Researcher: How does a nanobody grip a surface where greasy side chains are scattered among charged ones? The site here, on an FF domain-containing protein from Protostomia, mixes valines and leucines with lysines, aspartates and glutamates across helices and loops.

The target sequence is: MFHSLLNETEITLTSTWKEVKKQIREDQRFNKYSSSDRKREKEFTEYMHEKFVNAKADFRELLRETKVITYKTKKVVEENEGHLDDIEKVLENDKRFLTLDCVPEERRKILISHIDELDQKGIPPPPTATAPSHRGLK

The starting nanobody is: QVQLQESGGGLVQAGGSLRLSCAASGTTSNIVYMGWYRQAPGKERELVAGIYPSGITVYADSVKSRFTISRDNAKNTVYLQMNSLKPEDTAVYYCAAVDAARPHEFYWGQGTQVTVSS

Modelled complex:
Amino acid sequence: MFHSLLNETEITLTSTWKEVKKQIREDQRFNKYSSSDRKREKEFTEYMHEKFVNAKADFRELLRETKVITYKTKKVVEENEGHLDDIEKVLENDKRFLTLDCVPEERRKILISHIDELDQKGIPPPPTATAPSHRGLK
Amino acid sequence: QVQLQESGGGLVQAGGSLRLSCAASGTTSNIVYMGWYRQAPGKERELVAGIYPSGITVYADSVKSRFTISRDNAKNTVYLQMNSLKPEDTAVYYCAAVDAARPHEFYWGQGTQVTVSS
Repeated sequence: MFHSLLNETEITLTSTWKEVKKQIREDQRFNKYSSSDRKREKEFTEYMHEKFVNAKADFRELLRETKVITYKTKKVVEENEGHLDDIEKVLENDKRFLTLDCVPEERRKILISHIDELDQKGIPPPPTATAPSHRGLK
Repeated sequence: QVQLQESGGGLVQAGGSLRLSCAASGTTSNIVYMGWYRQAPGKERELVAGIYPSGITVYADSVKSRFTISRDNAKNTVYLQMNSLKPEDTAVYYCAAVDAARPHEFYWGQGTQVTVSS
């Protein structure tokens, strides 16, 4: 019930409890959930954590779909100042990129982590070796 | 929508050179990557060279130092200069572009055949 109320509310990843409370405190579901503002704020905090986890997962899926990012990309980034900016320019109009505009440093860390993972996976195993499929997957 | 027109393929002897061209037309203002890919019979399509708006280039190891990608921004055209060609370079060469609105999709040209005889 309270999660359903939050789902109907316009909430971004930077929304605060104070801002959201002002929007929803007149809804009947607000009081029915709990008389304790601490319990309501705790549920909001958990809701925001889940929303952030989902947004980051969506961004990682975008990165997996982006074919210009390859196992060779790490070396190009290391050798060329500004290449991460080229890659972000490729991504910058996608909703999953834009959802994380409020946390651009975290978004960039996720991009770098993806590039590192591809670099680790880019070396195929020798013939007859155990066939690892996801080396470096975090 | 972006359309890509390749030209410059053909038959050449080993050790020879070819220059491929790819002109982009249509809605080109959001192009954020152009590149060359190739596909030999029975193989998957692979990167040959790519170029970003910054001028940064990427190359497959097998073509590094022999092939050069360049771009004429005024014409929305990329070139692939291919020197010291080997029979292993025989493939259909495809131009690709990425539009920032759809970063997961390549726009592809029709392909141009390059055949290197021994």

Modeller: The binder has to cover nonpolar patches without leaving polar groups buried and unpaired. All the structures and binding effects we discuss are computed, not measured. Numbering runs sequentially along each chain, with no antibody scheme. Each mutation is made in the binder and judged against the baseline, the best design so far.

Researcher: In CDR3, H104 rests against the target's E65. Is H104Y predicted to improve binding, or is it a liability?

Modeller: It improves predicted binding and joins the baseline. Tyrosine keeps the E65 contact, and the binder's neighbouring P103 now reaches target L91. The larger ring may seat the loop more snugly.

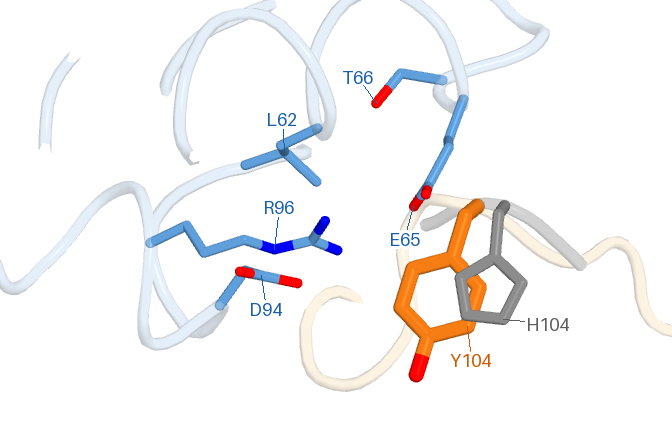
H104Y near target E65, D94 and R96, with the old side chain gray, the new one orange and target residues blue. Here and below, any dashes link polar atoms that lie close in one sampled model; the text goes by what most predictions agree on, which may be fewer bonds.

Researcher: Y52 in CDR2 lies against target V68, H83 and D86, and hydrogen-bonds to the V68 backbone. Would you expect Y52F to loosen the hold?

Modeller: No, the model has it tightening, so F52 is carried forward with Y104. The hydrogen bond goes, but the ring keeps its neighbours and adds target V90. A hydroxyl must shed water to enter an interface, and this one's bond may not have repaid that cost.

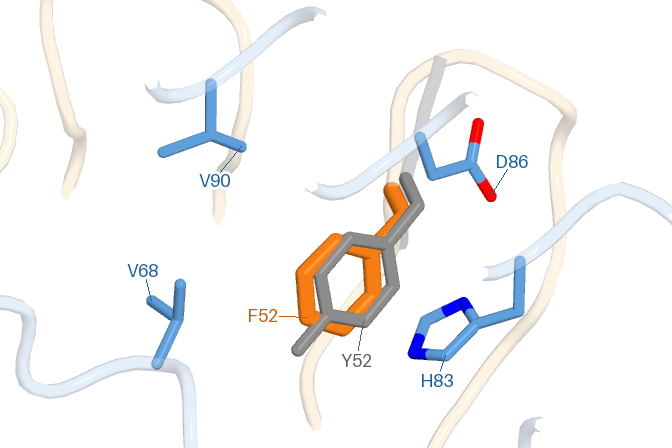
Y52F among target V68, H83, D86 and V90.

Researcher: P103 in CDR3 meets target V90, L91 and D94. Is the computed effect of P103T on affinity positive, negative or null?

Modeller: Strongly negative, so proline stays. Threonine keeps only V90. The binder's F52 also loses target V90, and its A100 loses target N93. Proline probably supplies both a nonpolar surface and a backbone constraint that positions the loop.

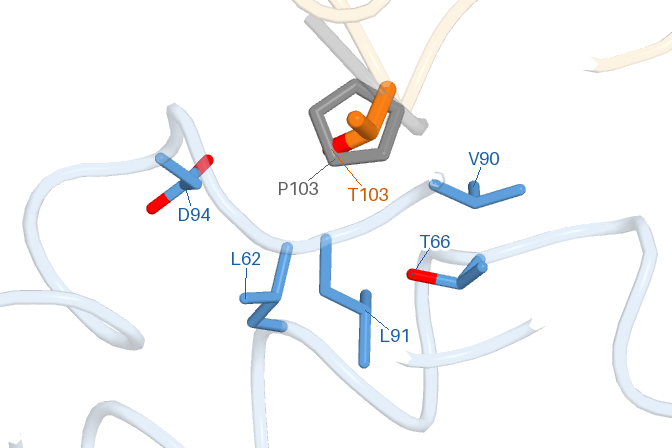
P103T beside target V90, L91 and D94.

Researcher: I56 in CDR2 touches target N80 and H83. Would you classify predicted binding with I56T as increased, decreased or unchanged?

Modeller: Essentially unchanged, and the baseline stands. Threonine reaches the same residues. These polar neighbours seem to accept a smaller branched side chain, even one with a hydroxyl.

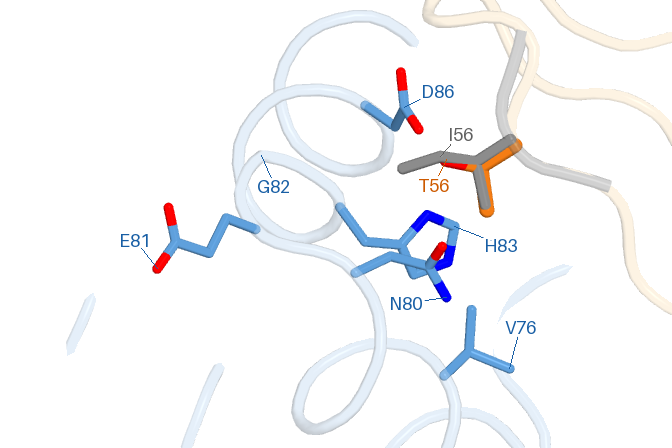
I56T near target N80 and H83.

Researcher: N30 in CDR1 just grazes target N93. Does N30Q retain, exceed or fall short of the baseline's modelled binding?

Modeller: It retains it, and is not adopted. The longer amide finds no lasting partner, which suggests that the original glancing contact contributes little.

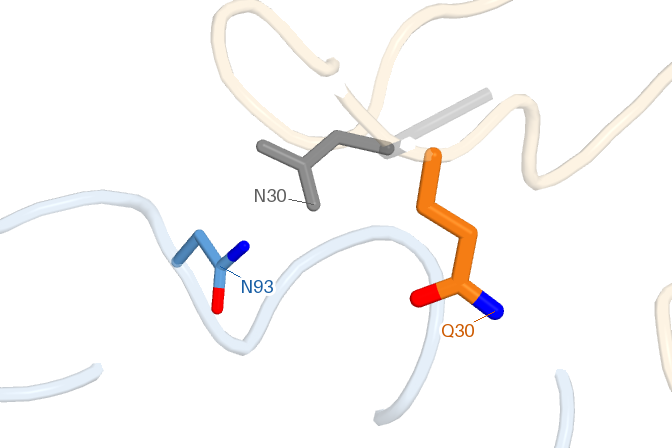
N30Q with target N93.

Researcher: F106 in CDR3 leans on target K67 and V68. How does F106L compare with the baseline in predicted affinity?

Modeller: It matches closely, so we keep phenylalanine. Leucine holds K67 but loses V68, while the backbone of the binder's Y104 gains a hydrogen bond to K67. The gain and loss may offset each other.

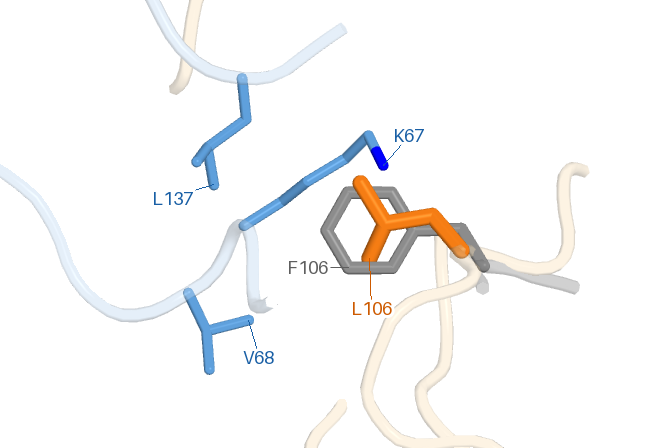
F106L beside target K67 and V68.

Researcher: V58 in CDR2 sits against target V76. Does V58E help or hurt binding in the model?

Modeller: Neither; it's neutral and is set aside. Glutamate only brushes V76, and the binder's F52 loses target V90. A charge is a poor match for valine, so its tolerance suggests that the carboxylate can stay in water.

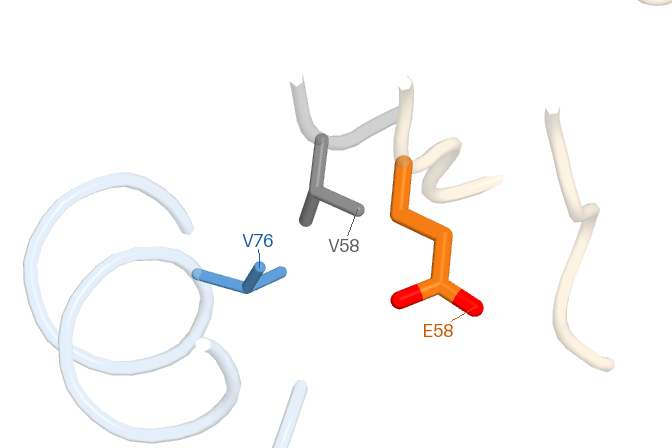
V58E next to target V76.

Researcher: A100 in CDR3 contacts target N93. Would you expect A100P to weaken the grip?

Modeller: No, the predicted grip is about the same, and alanine remains. Proline keeps N93, adds target V90 and comes with a backbone-to-backbone hydrogen bond to target D94. Those extra contacts bring no clear gain, and the pose doesn't explain why.

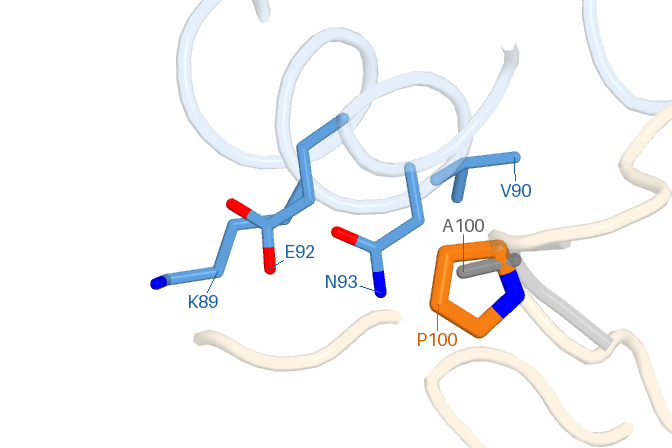
A100P near target K89, V90 and N93.

Researcher: S54 in CDR2 hydrogen-bonds to target D86 through both its backbone and its side chain. Is the predicted effect of S54P positive, negative or null?

Modeller: Negative, by a wide margin, so serine stays. The model cannot place this binder reliably, leaving no new contacts to interpret. Proline has neither a hydroxyl nor a backbone NH to offer the carboxylate, and it may also distort the turn.

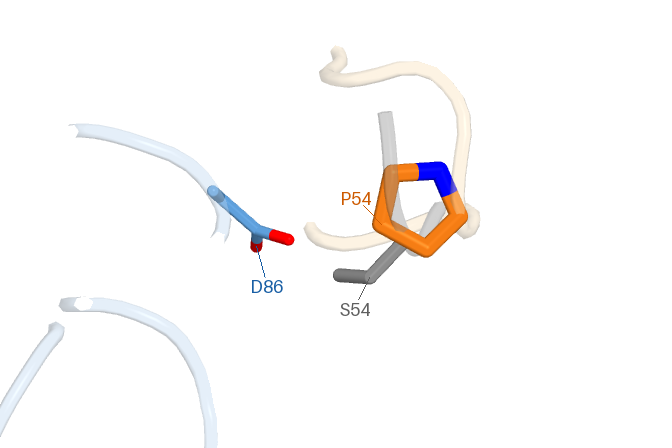
S54P with target D86.

Researcher: E105 in CDR3 forms a salt bridge with target R135. With E105D, is computed binding increased, decreased or unchanged?

Modeller: Unchanged, near enough, and the baseline holds. Aspartate keeps the charge but makes no persistent contact, presumably because it is shorter. The bridge appears to be worth little, as is common for ion pairs exposed to water.

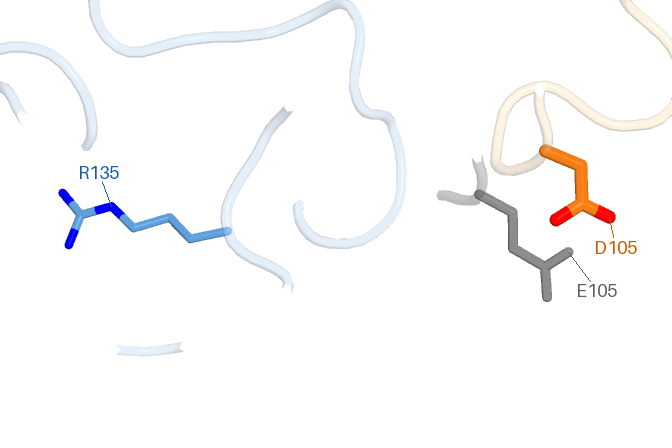
E105D with target R135.

Researcher: Y107 in CDR3 has no stable contact with the target. Does Y107F retain, exceed or fall short of the baseline's predicted binding?

Modeller: It retains it, without displacing the baseline. Phenylalanine finds no regular partner either, so removing the hydroxyl probably changes nothing the target encounters.

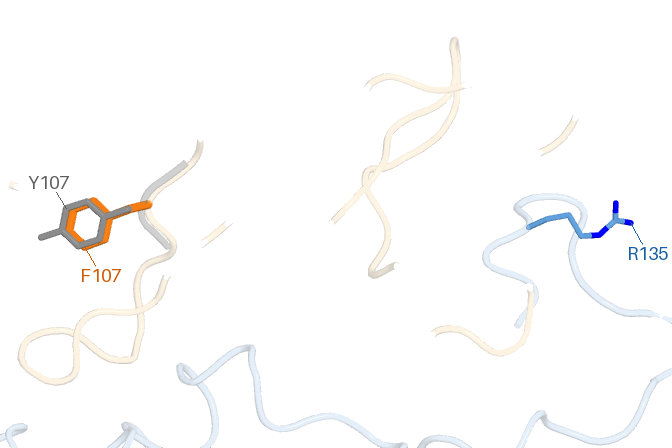
Y107F with target R135.

Researcher: Back in CDR2, F52 nestles among target V68, H83, D86 and V90. How does F52I compare with the baseline in modelled affinity?

Modeller: It falls far short and is dropped. No trustworthy pose emerges, so any explanation is tentative. Isoleucine is nonpolar too, but its branched shape may fail to fill the space that a flat ring occupies.

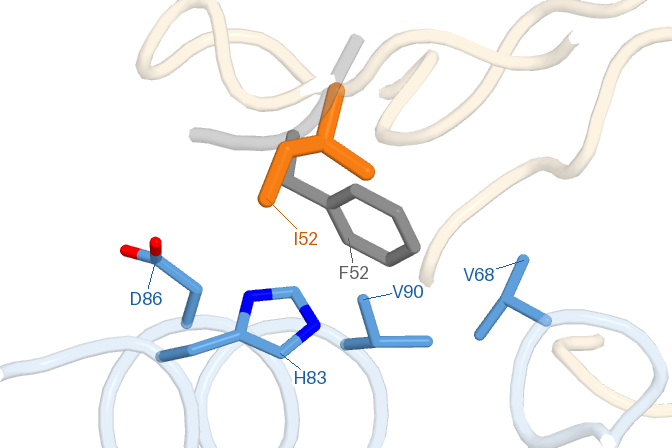
F52I with target V68, H83, D86 and V90.

Researcher: Take that same ring, with the same neighbours. Is F52V predicted to be an improvement or a liability?

Modeller: A serious liability, so F52 stays. Valine touches H83 and D86 but loses V68 and V90. The binder's P53 comes away from target D86 and K89, and its S54 loses the backbone hydrogen bond to D86, although its V58 gains target K72. With tyrosine and phenylalanine both well ahead of isoleucine and valine, I infer that an aromatic ring bridges this site and steadies the adjoining turn.

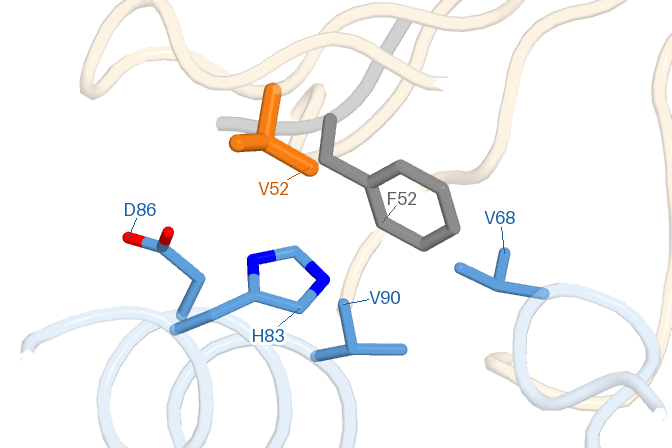
F52V among target V68, H83, D86 and V90.

Researcher: P53 in CDR2 rests on target D86 and K89. Would you expect P53H to loosen the hold?

Modeller: No, the computed hold barely shifts, and we keep proline. Histidine retains K89 but not D86, and the binder's A100 loses target N93. This turn apparently depends less on its proline than CDR3 does on P103.

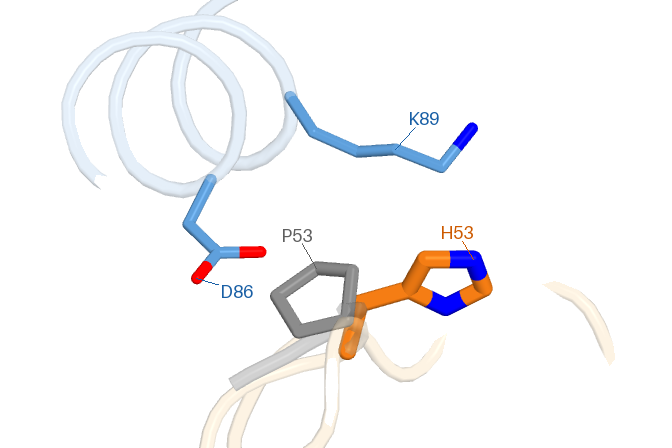
P53H beside target D86 and K89.

Researcher: Return to Y107, which has no consistent target partner. Is the predicted effect of Y107D positive, negative or null?

Modeller: Null, so tyrosine remains. Aspartate also stays unengaged. Since both a bare ring and a small acid are tolerated, this position probably lies outside the working interface.

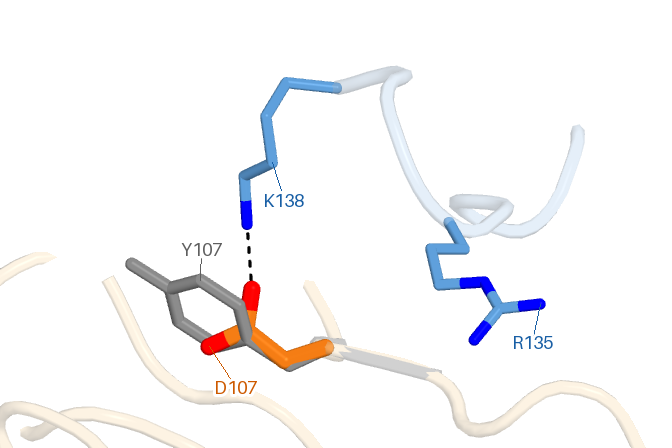
Y107D with target R135 and K138.

Researcher: E105L removes the charge that pairs with target R135. Is modelled binding increased, decreased or unchanged?

Modeller: Effectively unchanged, and the baseline stays. Leucine makes no lasting contact. Losing the charge as well as the bridge strengthens the inference that this pairing is dispensable.

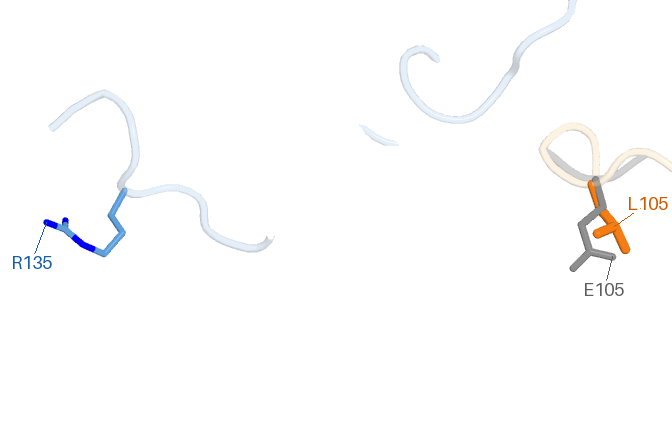
E105L with target R135.

Researcher: E105Y puts a ring in place of that same salt bridge. Does it retain, exceed or fall short of the baseline's predicted binding?

Modeller: It retains it and is not carried forward. Tyrosine lies against R135. The binder's framework residue E44 picks up target P126, while its A100 loses target N93. With acidic, aliphatic and aromatic residues all faring alike, position 105 seems to have little influence.

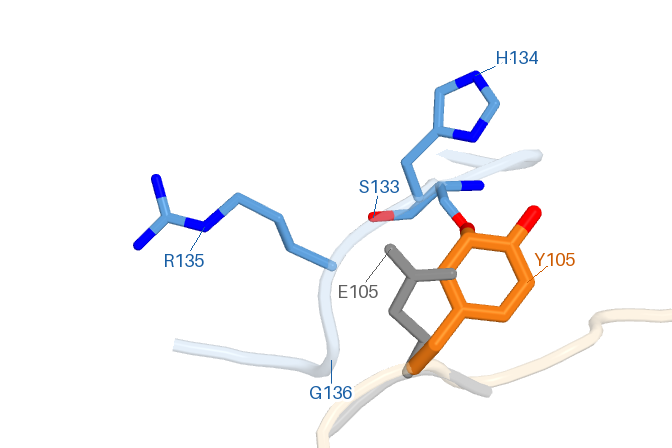
E105Y near target S133, H134 and R135.

Researcher: I56V trims the CDR2 side chain that meets target N80 and H83. How does its predicted affinity compare with the baseline's?

Modeller: It is a close match, so isoleucine stays. Valine keeps both neighbours, though the binder's F52 loses target V90. As with threonine, a smaller branched residue seems sufficient here.

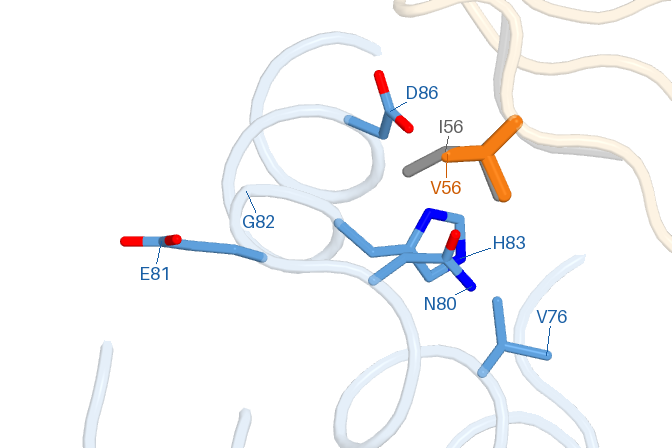
I56V near target N80 and H83.

Researcher: Which design comes out best overall?

Modeller: The one carrying H104Y and Y52F. It is predicted to bind far better than the starting nanobody, and its interface is modelled with confidence.

Its sequence is: QVQLQESGGGLVQAGGSLRLSCAASGTTSNIVYMGWYRQAPGKERELVAGIFPSGITVYADSVKSRFTISRDNAKNTVYLQMNSLKPEDTAVYYCAAVDAARPYEFYWGQGTQVTVSS

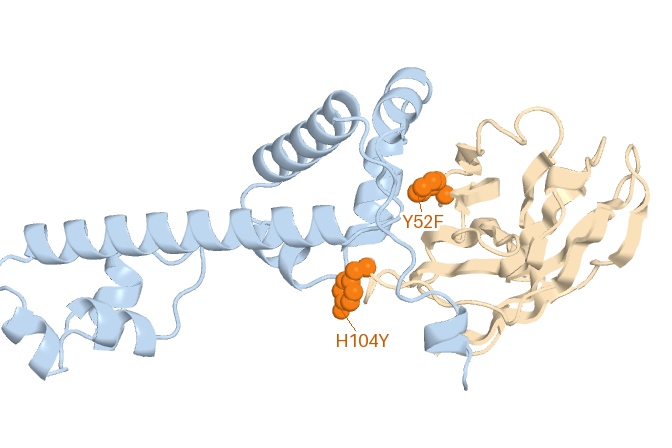
The whole final complex, with the target pale blue, the binder pale orange and the side chains changed by H104Y and Y52F as orange spheres.

Researcher: So what does this target want from a binder?

Modeller: The predictions favor an aromatic ring at binder position 52, preferably phenylalanine, spanning target V68, H83, D86 and V90. They favor serine at 54, hydrogen-bonding to target D86 through backbone and side chain. In CDR3 they favor proline at 103 against target V90, L91 and D94, and tyrosine over histidine at 104 beside target E65.

Binder positions 30, 53, 56, 58, 100, 105, 106 and 107 tolerate the substitutions tried, with no clear predicted gain, even where contacts are added. Other contacts, including the salt bridge from the binder's D61 to target K72, are untested. The changes to avoid, by these predictions, are a branched aliphatic residue such as isoleucine or valine at 52, proline at 54 and threonine in place of the proline at 103.